The target is Cmr5, a CRISPR type III-B/RAMP module-associated protein from Thermoprotei.

Target sequence: MSEKFLSVKEILHEIDKLLDKEATIITRALSEIDDPLYRATLTDILSCIYTNKSQLAGLKAVYLMGAPKPSKEDKERYTKALAQSVKYFREATRLLKKLAEIEGEPRIKRYIDIMVDLWSHSVKVGRKAARKR

Starting binder: SLSKILKYIKSNPKYSKIYKKLISSKSKKEILKVVLKYSNKLFKEAIEMIEKGEFTNEEAEETLEDYEIVLALLEEILN

Predicted starting complex, target first:
Amino acid sequence: MSEKFLSVKEILHEIDKLLDKEATIITRALSEIDDPLYRATLTDILSCIYTNKSQLAGLKAVYLMGAPKPSKEDKERYTKALAQSVKYFREATRLLKKLAEIEGEPRIKRYIDIMVDLWSHSVKVGRKAARKR
Amino acid sequence: SLSKILKYIKSNPKYSKIYKKLISSKSKKEILKVVLKYSNKLFKEAIEMIEKGEFTNEEAEETLEDYEIVLALLEEILN
């Protein structure tokens, strides 16, 4: 274990920064591009970024509750992180549903359903971990 | 430029799968979808390693480097 270079906190921070850079690039492109097909593809990409940000927020919540004796403030930060995870996931699914309606792609709708299921499982795991601690 | 990034990707065997998908793409839209799938794969693999609690220096550096390729591709495709 002497070979670990970055703490989990540092890794989560670096990934969050990369997701923000991705979102910035896509958001800028959406402000400049009028082609409906490119806009649909960019919207799809942005929804995936929000999905990943949602999962990252959930993982931050789990890590916050990994401390040996979480305080009342730690539990409040855990609840806020889960709420942020839900907010990001709702944005992601809203964008994907809009895209599916416009393009009529059943595969995208099926993907949304799968991601909702995965998010639900992640919340259950996080709550179980918080009670264990 | 996109051709410069593609040359770098072509020269490195760890990128061979994404390189093949990039050069077989017929449009910017297809290229963007390839980059998206790759970005998601990187994210999920990183999260899995973090959850296991064994994320070595080499693995962390490799992950961040691969993400920078994603960012560079997006900048060139969308500019």

None of these binders has been made or tested; all structures and binding effects are predictions.

Step 1 makes the swap K29I in the starting binder, the first parent (the best design so far). The binder's Lys29, in its third helix, rests against the target's Tyr38 and Thr41. Predicted binding strength for the variant is higher than for the parent. Ile29 meets the target's Leu37 and Tyr38, a nonpolar patch that probably suits a branched hydrocarbon better than a charged side chain. K29I is carried forward.

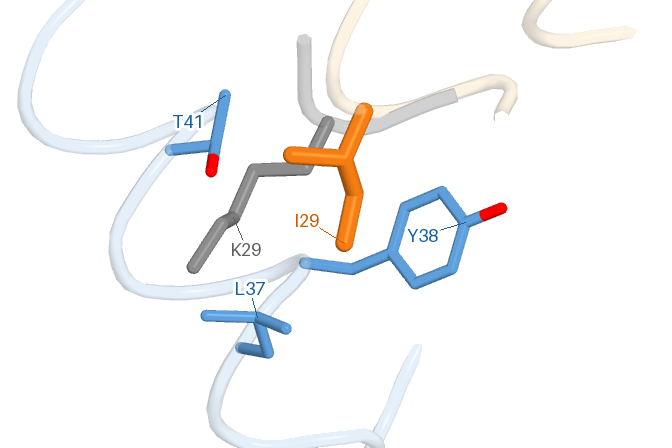
K29I beside the target's Leu37, Tyr38 and Thr41, with the old side chain gray, the new one orange and target residues blue. Each close-up shows one of several predicted models, with close polar atoms joined by dashes; the text counts only contacts that most of the models share.

Step 2 combines Y67D and L74E in the binder's fourth helix. Tyr67 covers the target's Leu18 and Leu19, and Leu74 lies against its Glu22, Ile25 and Ile26. Here the pair lowers predicted binding sharply, and the parent stays. The variant cannot be placed on the target with confidence. Carboxylates facing largely nonpolar surface, one of them near the target's Glu22, are a likely cause, though neither swap is isolated.

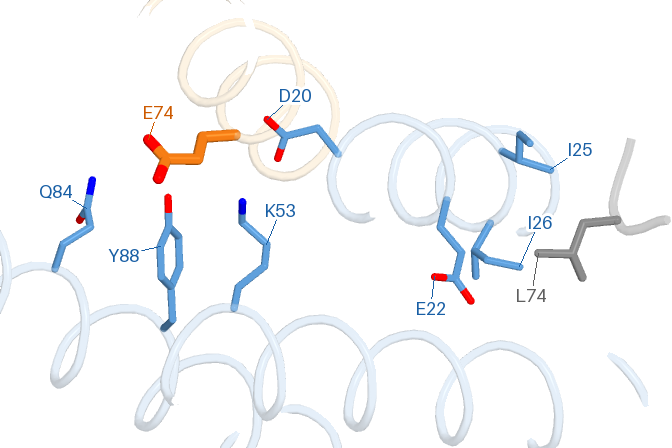
L74E, with the variant overlaid on the parent's pose, near the target's Glu22, Ile25 and Ile26.

Step 3 makes N57P at the start of the fourth helix. The binder's Asn57 touches the target's Lys4 and Phe5 and hydrogen-bonds to the backbone of its Phe5 and Leu6. The affinity prediction comes back flat, and the swap is not kept. Pro57 retains only the contact with Phe5, which suggests that those hydrogen bonds to the target's N-terminal loop are dispensable.

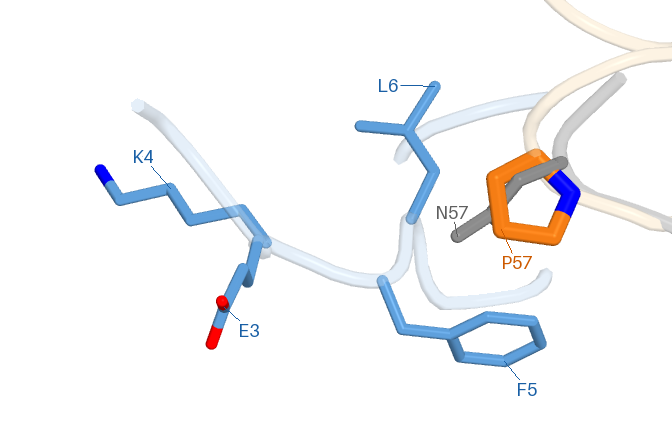
N57P beside the target's Glu3, Lys4, Phe5 and Leu6.

Step 4 pairs F43L with A46L in the third helix. The binder's Phe43 sits among the target's Ile15, Leu19, Asn52, Gln55 and Leu56, while Ala46 only grazes Ile15. Modelled binding strength seems level with the parent, which is retained. Leu43 reaches just Ile15 and Asn52, but Leu46 now presses on Ile15. The added bulk at one position may offset the loss at the other.

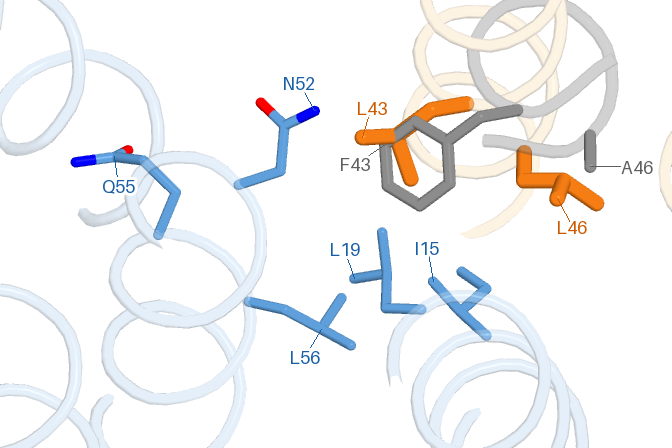
F43L and A46L among the target's Ile15, Leu19, Asn52, Gln55 and Leu56.

Step 5 introduces L32K and E75Q. The binder's Leu32, in the third helix, contacts the target's Tyr38, Thr41 and Ile45; its Glu75, in the fourth, leans on the target's Ile25. Together the swaps are expected to weaken binding greatly, and both are dropped. No reliable bound arrangement emerges. Burying a lysine's charge on that mostly hydrophobic surface would be costly, but E75Q may also contribute.

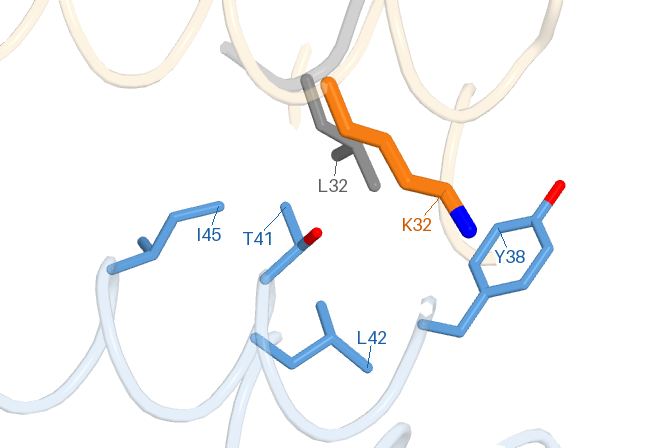
L32K, with the variant overlaid on the parent's pose, near the target's Tyr38, Thr41, Leu42 and Ile45.

Step 6 makes T56S and N57D. The binder's Thr56, in a loop, has no consistent target contact, and Asn57 holds the target's N-terminal loop as before. Computed affinity registers as about unchanged, so the parent stands. Ser56 likewise stays clear of the target, while Asp57 keeps the backbone hydrogen bonds to Phe5 and Leu6. Aspartate, shaped like asparagine, can apparently accept the same bonds.

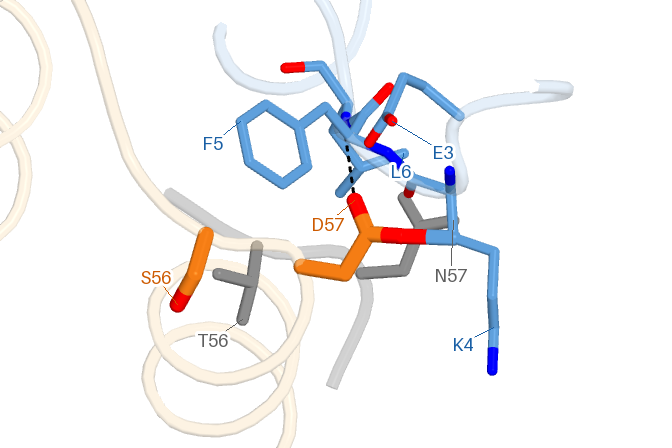
T56S and N57D near the target's Glu3, Lys4, Phe5 and Leu6.

Step 7 makes L78W at the end of the fourth helix, where the binder's Leu78 fits against the target's Ile25, Ala29 and Leu42. Predicted binding for the variant is far weaker than for the parent, and it is discarded. Trp78 keeps Ala29 and Leu42 and reaches the target's Ile33 and Tyr38, but leaves Ile25, while the binder's Leu32 loses Tyr38. The indole may be too large for this site and disturb neighbouring packing.

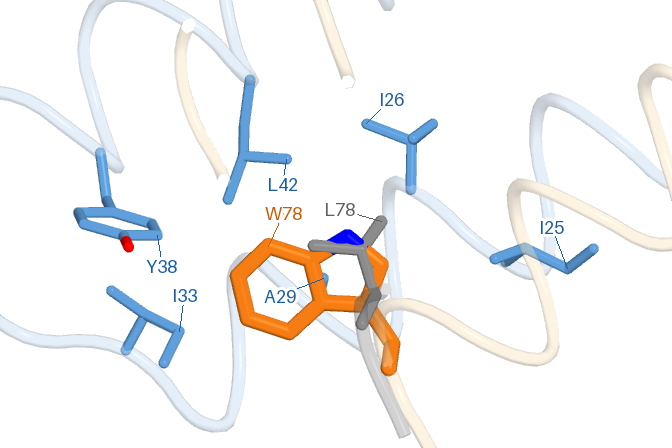
L78W among the target's Ile25, Ala29, Ile33, Tyr38 and Leu42.

Step 8 makes K28F in the third helix. The binder's Lys28 lies against the target's Tyr38. Here the swap cuts modelled binding steeply and is not kept. Phe28 still touches Tyr38, and the distant binder residue Asn57 loses part of its hold on the target's N-terminal loop. These contacts do not explain so large a drop.

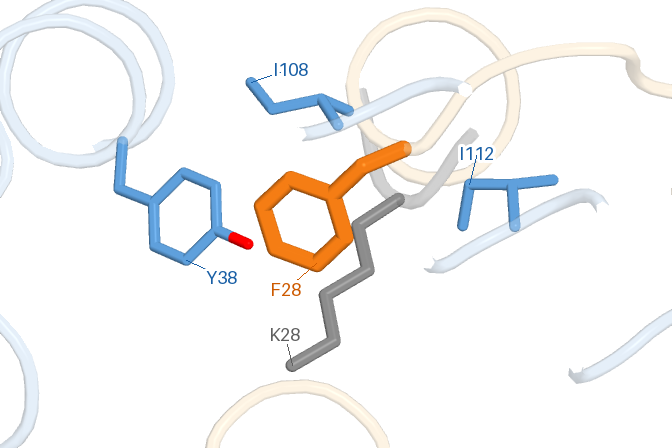
K28F, with the parent overlaid on the new pose, near the target's Tyr38, Ile108 and Ile112.

Step 9 combines E68M and E75D in the fourth helix. The binder's Glu68 only brushes the target's Leu18 and Lys21, and Glu75 rests on its Ile25. The affinity prediction is far down, and the parent stays. The binder docks differently: Met68 lies among the target's Phe5, Leu6, Ile11, Glu14 and Ile15, while Asp75 forms a salt bridge with its Lys21 but sits near the like-charged Glu22. A new hydrophobic side chain may draw the helix into a poorer position, though the swaps cannot be separated.

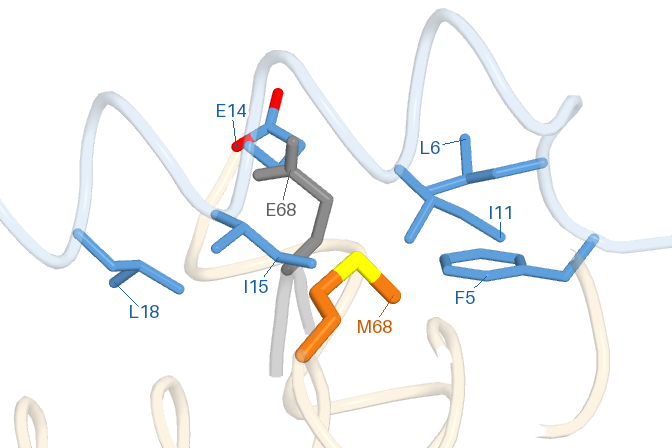
E68M, with the parent overlaid on the new pose, near the target's Phe5, Leu6, Ile11, Glu14 and Ile15.

Step 10 makes Y67F, removing the hydroxyl from the binder ring that covers the target's Leu18 and Leu19. Computed binding strength seems on a par with the parent, which is retained. Phe67 stays on Leu18, though not on Leu19. The ring probably matters more here than the hydroxyl.

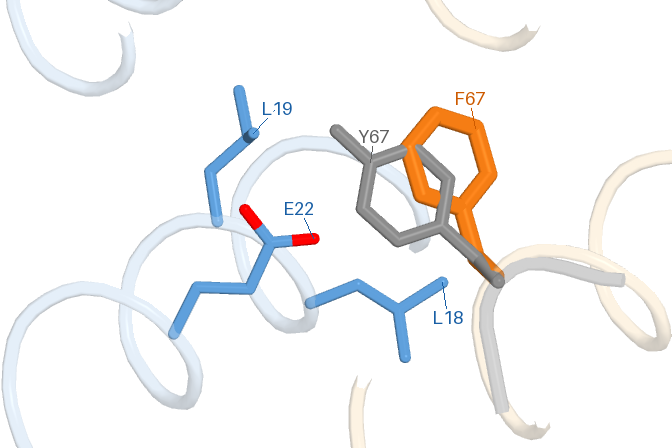
Y67F beside the target's Leu18, Leu19 and Glu22.

Step 11 makes N79Q at the binder's C-terminus, where Asn79 makes only glancing contact with the target's Arg28. Here the swap keeps predicted binding steady and is not adopted. Gln79 finds no lasting partner, consistent with a position at the margin of the interface.

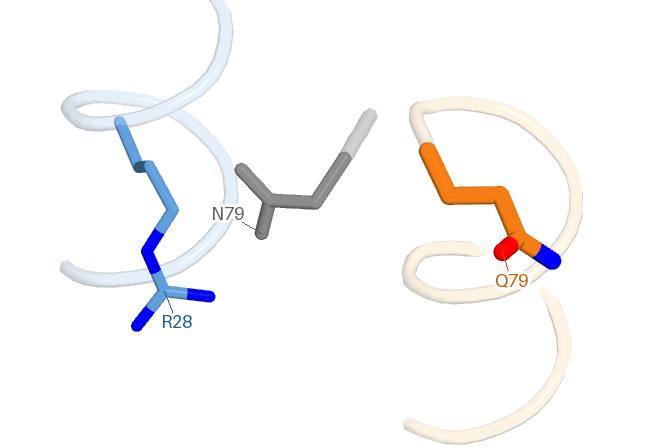
N79Q near the target's Arg28.

Step 12 pairs L74T with L78F. The binder's Leu74 contacts the target's Glu22, Ile25 and Ile26, and Leu78 its Ile25, Ala29 and Leu42. Expected affinity is far down, and both swaps are dropped. Thr74 retains only Ile25, Phe78 extends to the target's Ile33, and the binder's Ser39 loses its hydrogen bond to Glu22. Too little side chain at 74, too much at 78 as in step 7, or both could be responsible.

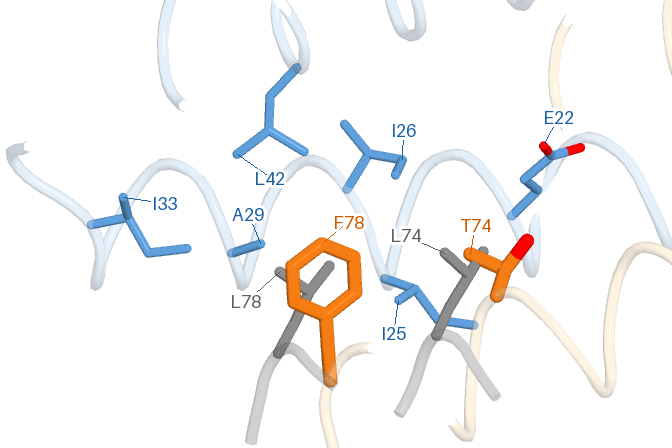
L74T and L78F among the target's Glu22, Ile25, Ile26, Ala29, Ile33 and Leu42.

Step 13 places valine at two binder positions, with N57V and L74V. Asn57 hydrogen-bonds to the target's N-terminal loop, and Leu74 spans its Glu22, Ile25 and Ile26. Modelled binding strength is lower than for the parent, which stands. Val57 touches the target's Lys4 and Phe5 and forms a backbone-to-backbone hydrogen bond with Lys4, whereas Val74 scarcely reaches Ile25 and Ile26. Since position 57 tolerates proline and aspartate, the shorter side chain at 74 is the likelier cause.

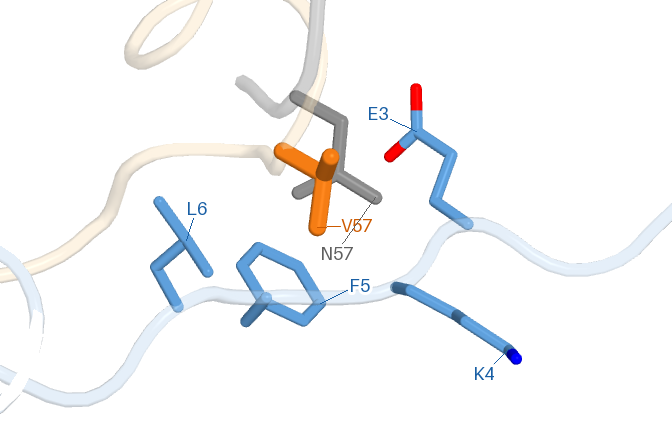
N57V beside the target's Glu3, Lys4, Phe5 and Leu6.

Step 14 makes K28M and I29M. The binder's Lys28 touches the target's Tyr38, and Ile29 its Leu37 and Tyr38. Here the pair lowers computed binding greatly and is not kept. Met28 nearly loses Tyr38, while Met29 keeps both partners, adds Thr41 and hydrogen-bonds to Tyr38 through its backbone. The binder's Leu32 loses the target's Thr41 and Ile45, and its Leu36 loses Cys48. This stretch of helix seems less well seated; losing Lys28, as in step 8, may be involved.

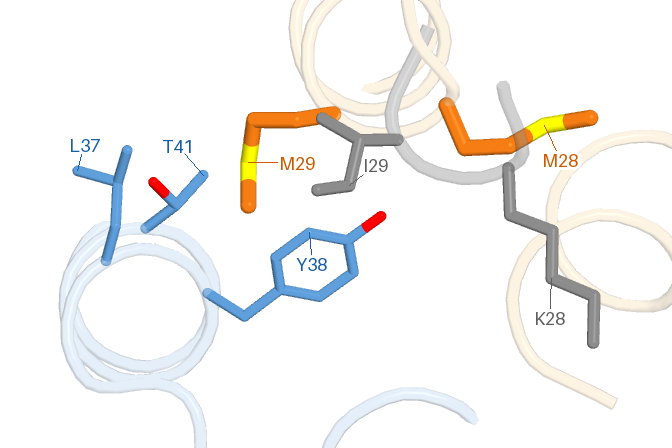
K28M and I29M beside the target's Leu37, Tyr38 and Thr41.

Step 15 combines N57S and L74W. Again, the binder's Asn57 holds the target's Lys4, Phe5 and Leu6, and Leu74 lies against its Glu22, Ile25 and Ile26. The affinity prediction comes back up, and this variant becomes the parent. Ser57 touches Lys4 and Phe5 and hydrogen-bonds to the backbone of the target's Ser2. Trp74 keeps the leucine's partners, reaches the target's Ile45 and hydrogen-bonds to Glu22. An indole offers both a broad nonpolar face and an NH donor, which plausibly suits this mixed site, although neither swap is tried alone.

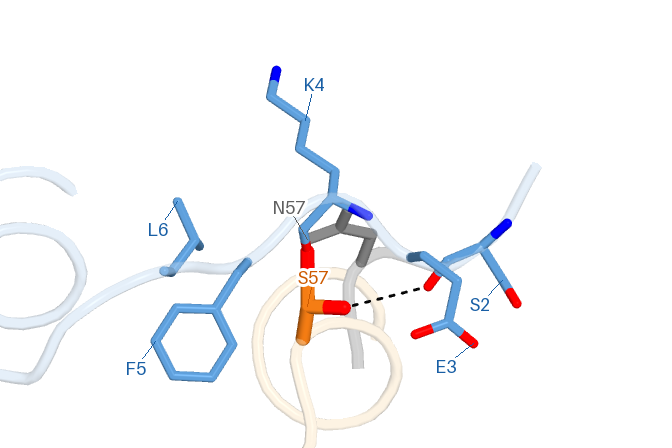
N57S beside the target's Ser2, Glu3, Lys4, Phe5 and Leu6.

Step 16 makes E51Y late in the third helix, where the binder's Glu51 touches the target's Val125. Predicted binding strength seems level with the new parent, so the swap is not kept. Tyr51 adds the target's Leu59, but the binder's Ile47 loses Leu59 and its Ile50 loses Val125. The ring may simply trade contacts with its neighbours.

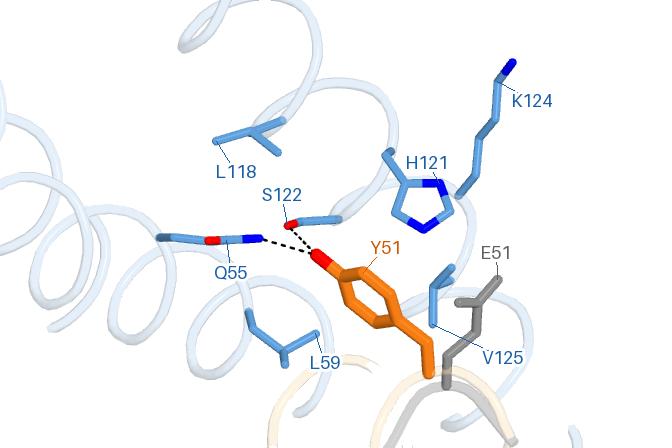
E51Y near the target's Leu59, His121 and Val125.

Step 17 makes L64A in the fourth helix. The binder's Leu64 rests on the target's Ile11 and Glu14. Here the swap leaves modelled binding about the same, and the parent stays. Ala64 only skims the target's Leu18, while the binder's Thr56 and Ser57 gain contacts with the target's Glu3 and Lys4. Either these compensate or the leucine contributes little.

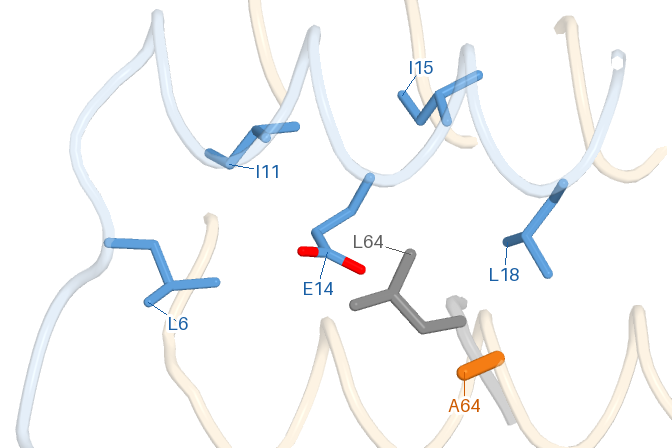
L64A near the target's Ile11, Glu14 and Leu18.

The best design overall is that of step 15, carrying K29I, N57S and L74W. Its interface is modelled with confidence, and it is predicted to bind far better than the starting binder.

Final binder: SLSKILKYIKSNPKYSKIYKKLISSKSKIEILKVVLKYSNKLFKEAIEMIEKGEFTSEEAEETLEDYEIVLALWEEILN

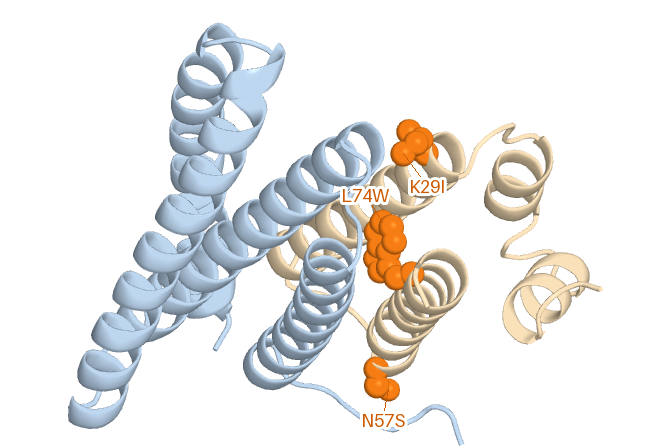
The final complex, with the target pale blue, the binder pale orange and the side chains that differ from the start as orange spheres.

For this target, the predictions favor a largely hydrophobic face built from the binder's third and fourth helices. On the third, they favor isoleucine at 29 against the target's Leu37 and Tyr38, with Lys28 and Leu32 left in place. The binder's Leu36, Phe43, Ile47 and Ile50 continue the nonpolar strip, and its Ser39 and Asn40 hydrogen-bond to the target's Glu22 and Asn52; of these, only Phe43 is varied. On the fourth helix, they favor an aromatic ring at 67 over the target's Leu18, leucine at 78 against its Ala29 and Leu42, and a large side chain at 74, best of all tryptophan alongside Ser57. The binder's Glu75 forms a salt bridge with the target's Arg28 in the final model and is best retained. Binder positions 51, 56, 57, 64 and 79 appear tolerant.

The predictions disfavor aromatic bulk at 78 and phenylalanine at 28. On the evidence of paired swaps only, they also disfavor charges at 32, 67 or 74, short side chains at 74, methionines at 28 and 29, and methionine at 68 with aspartate at 75.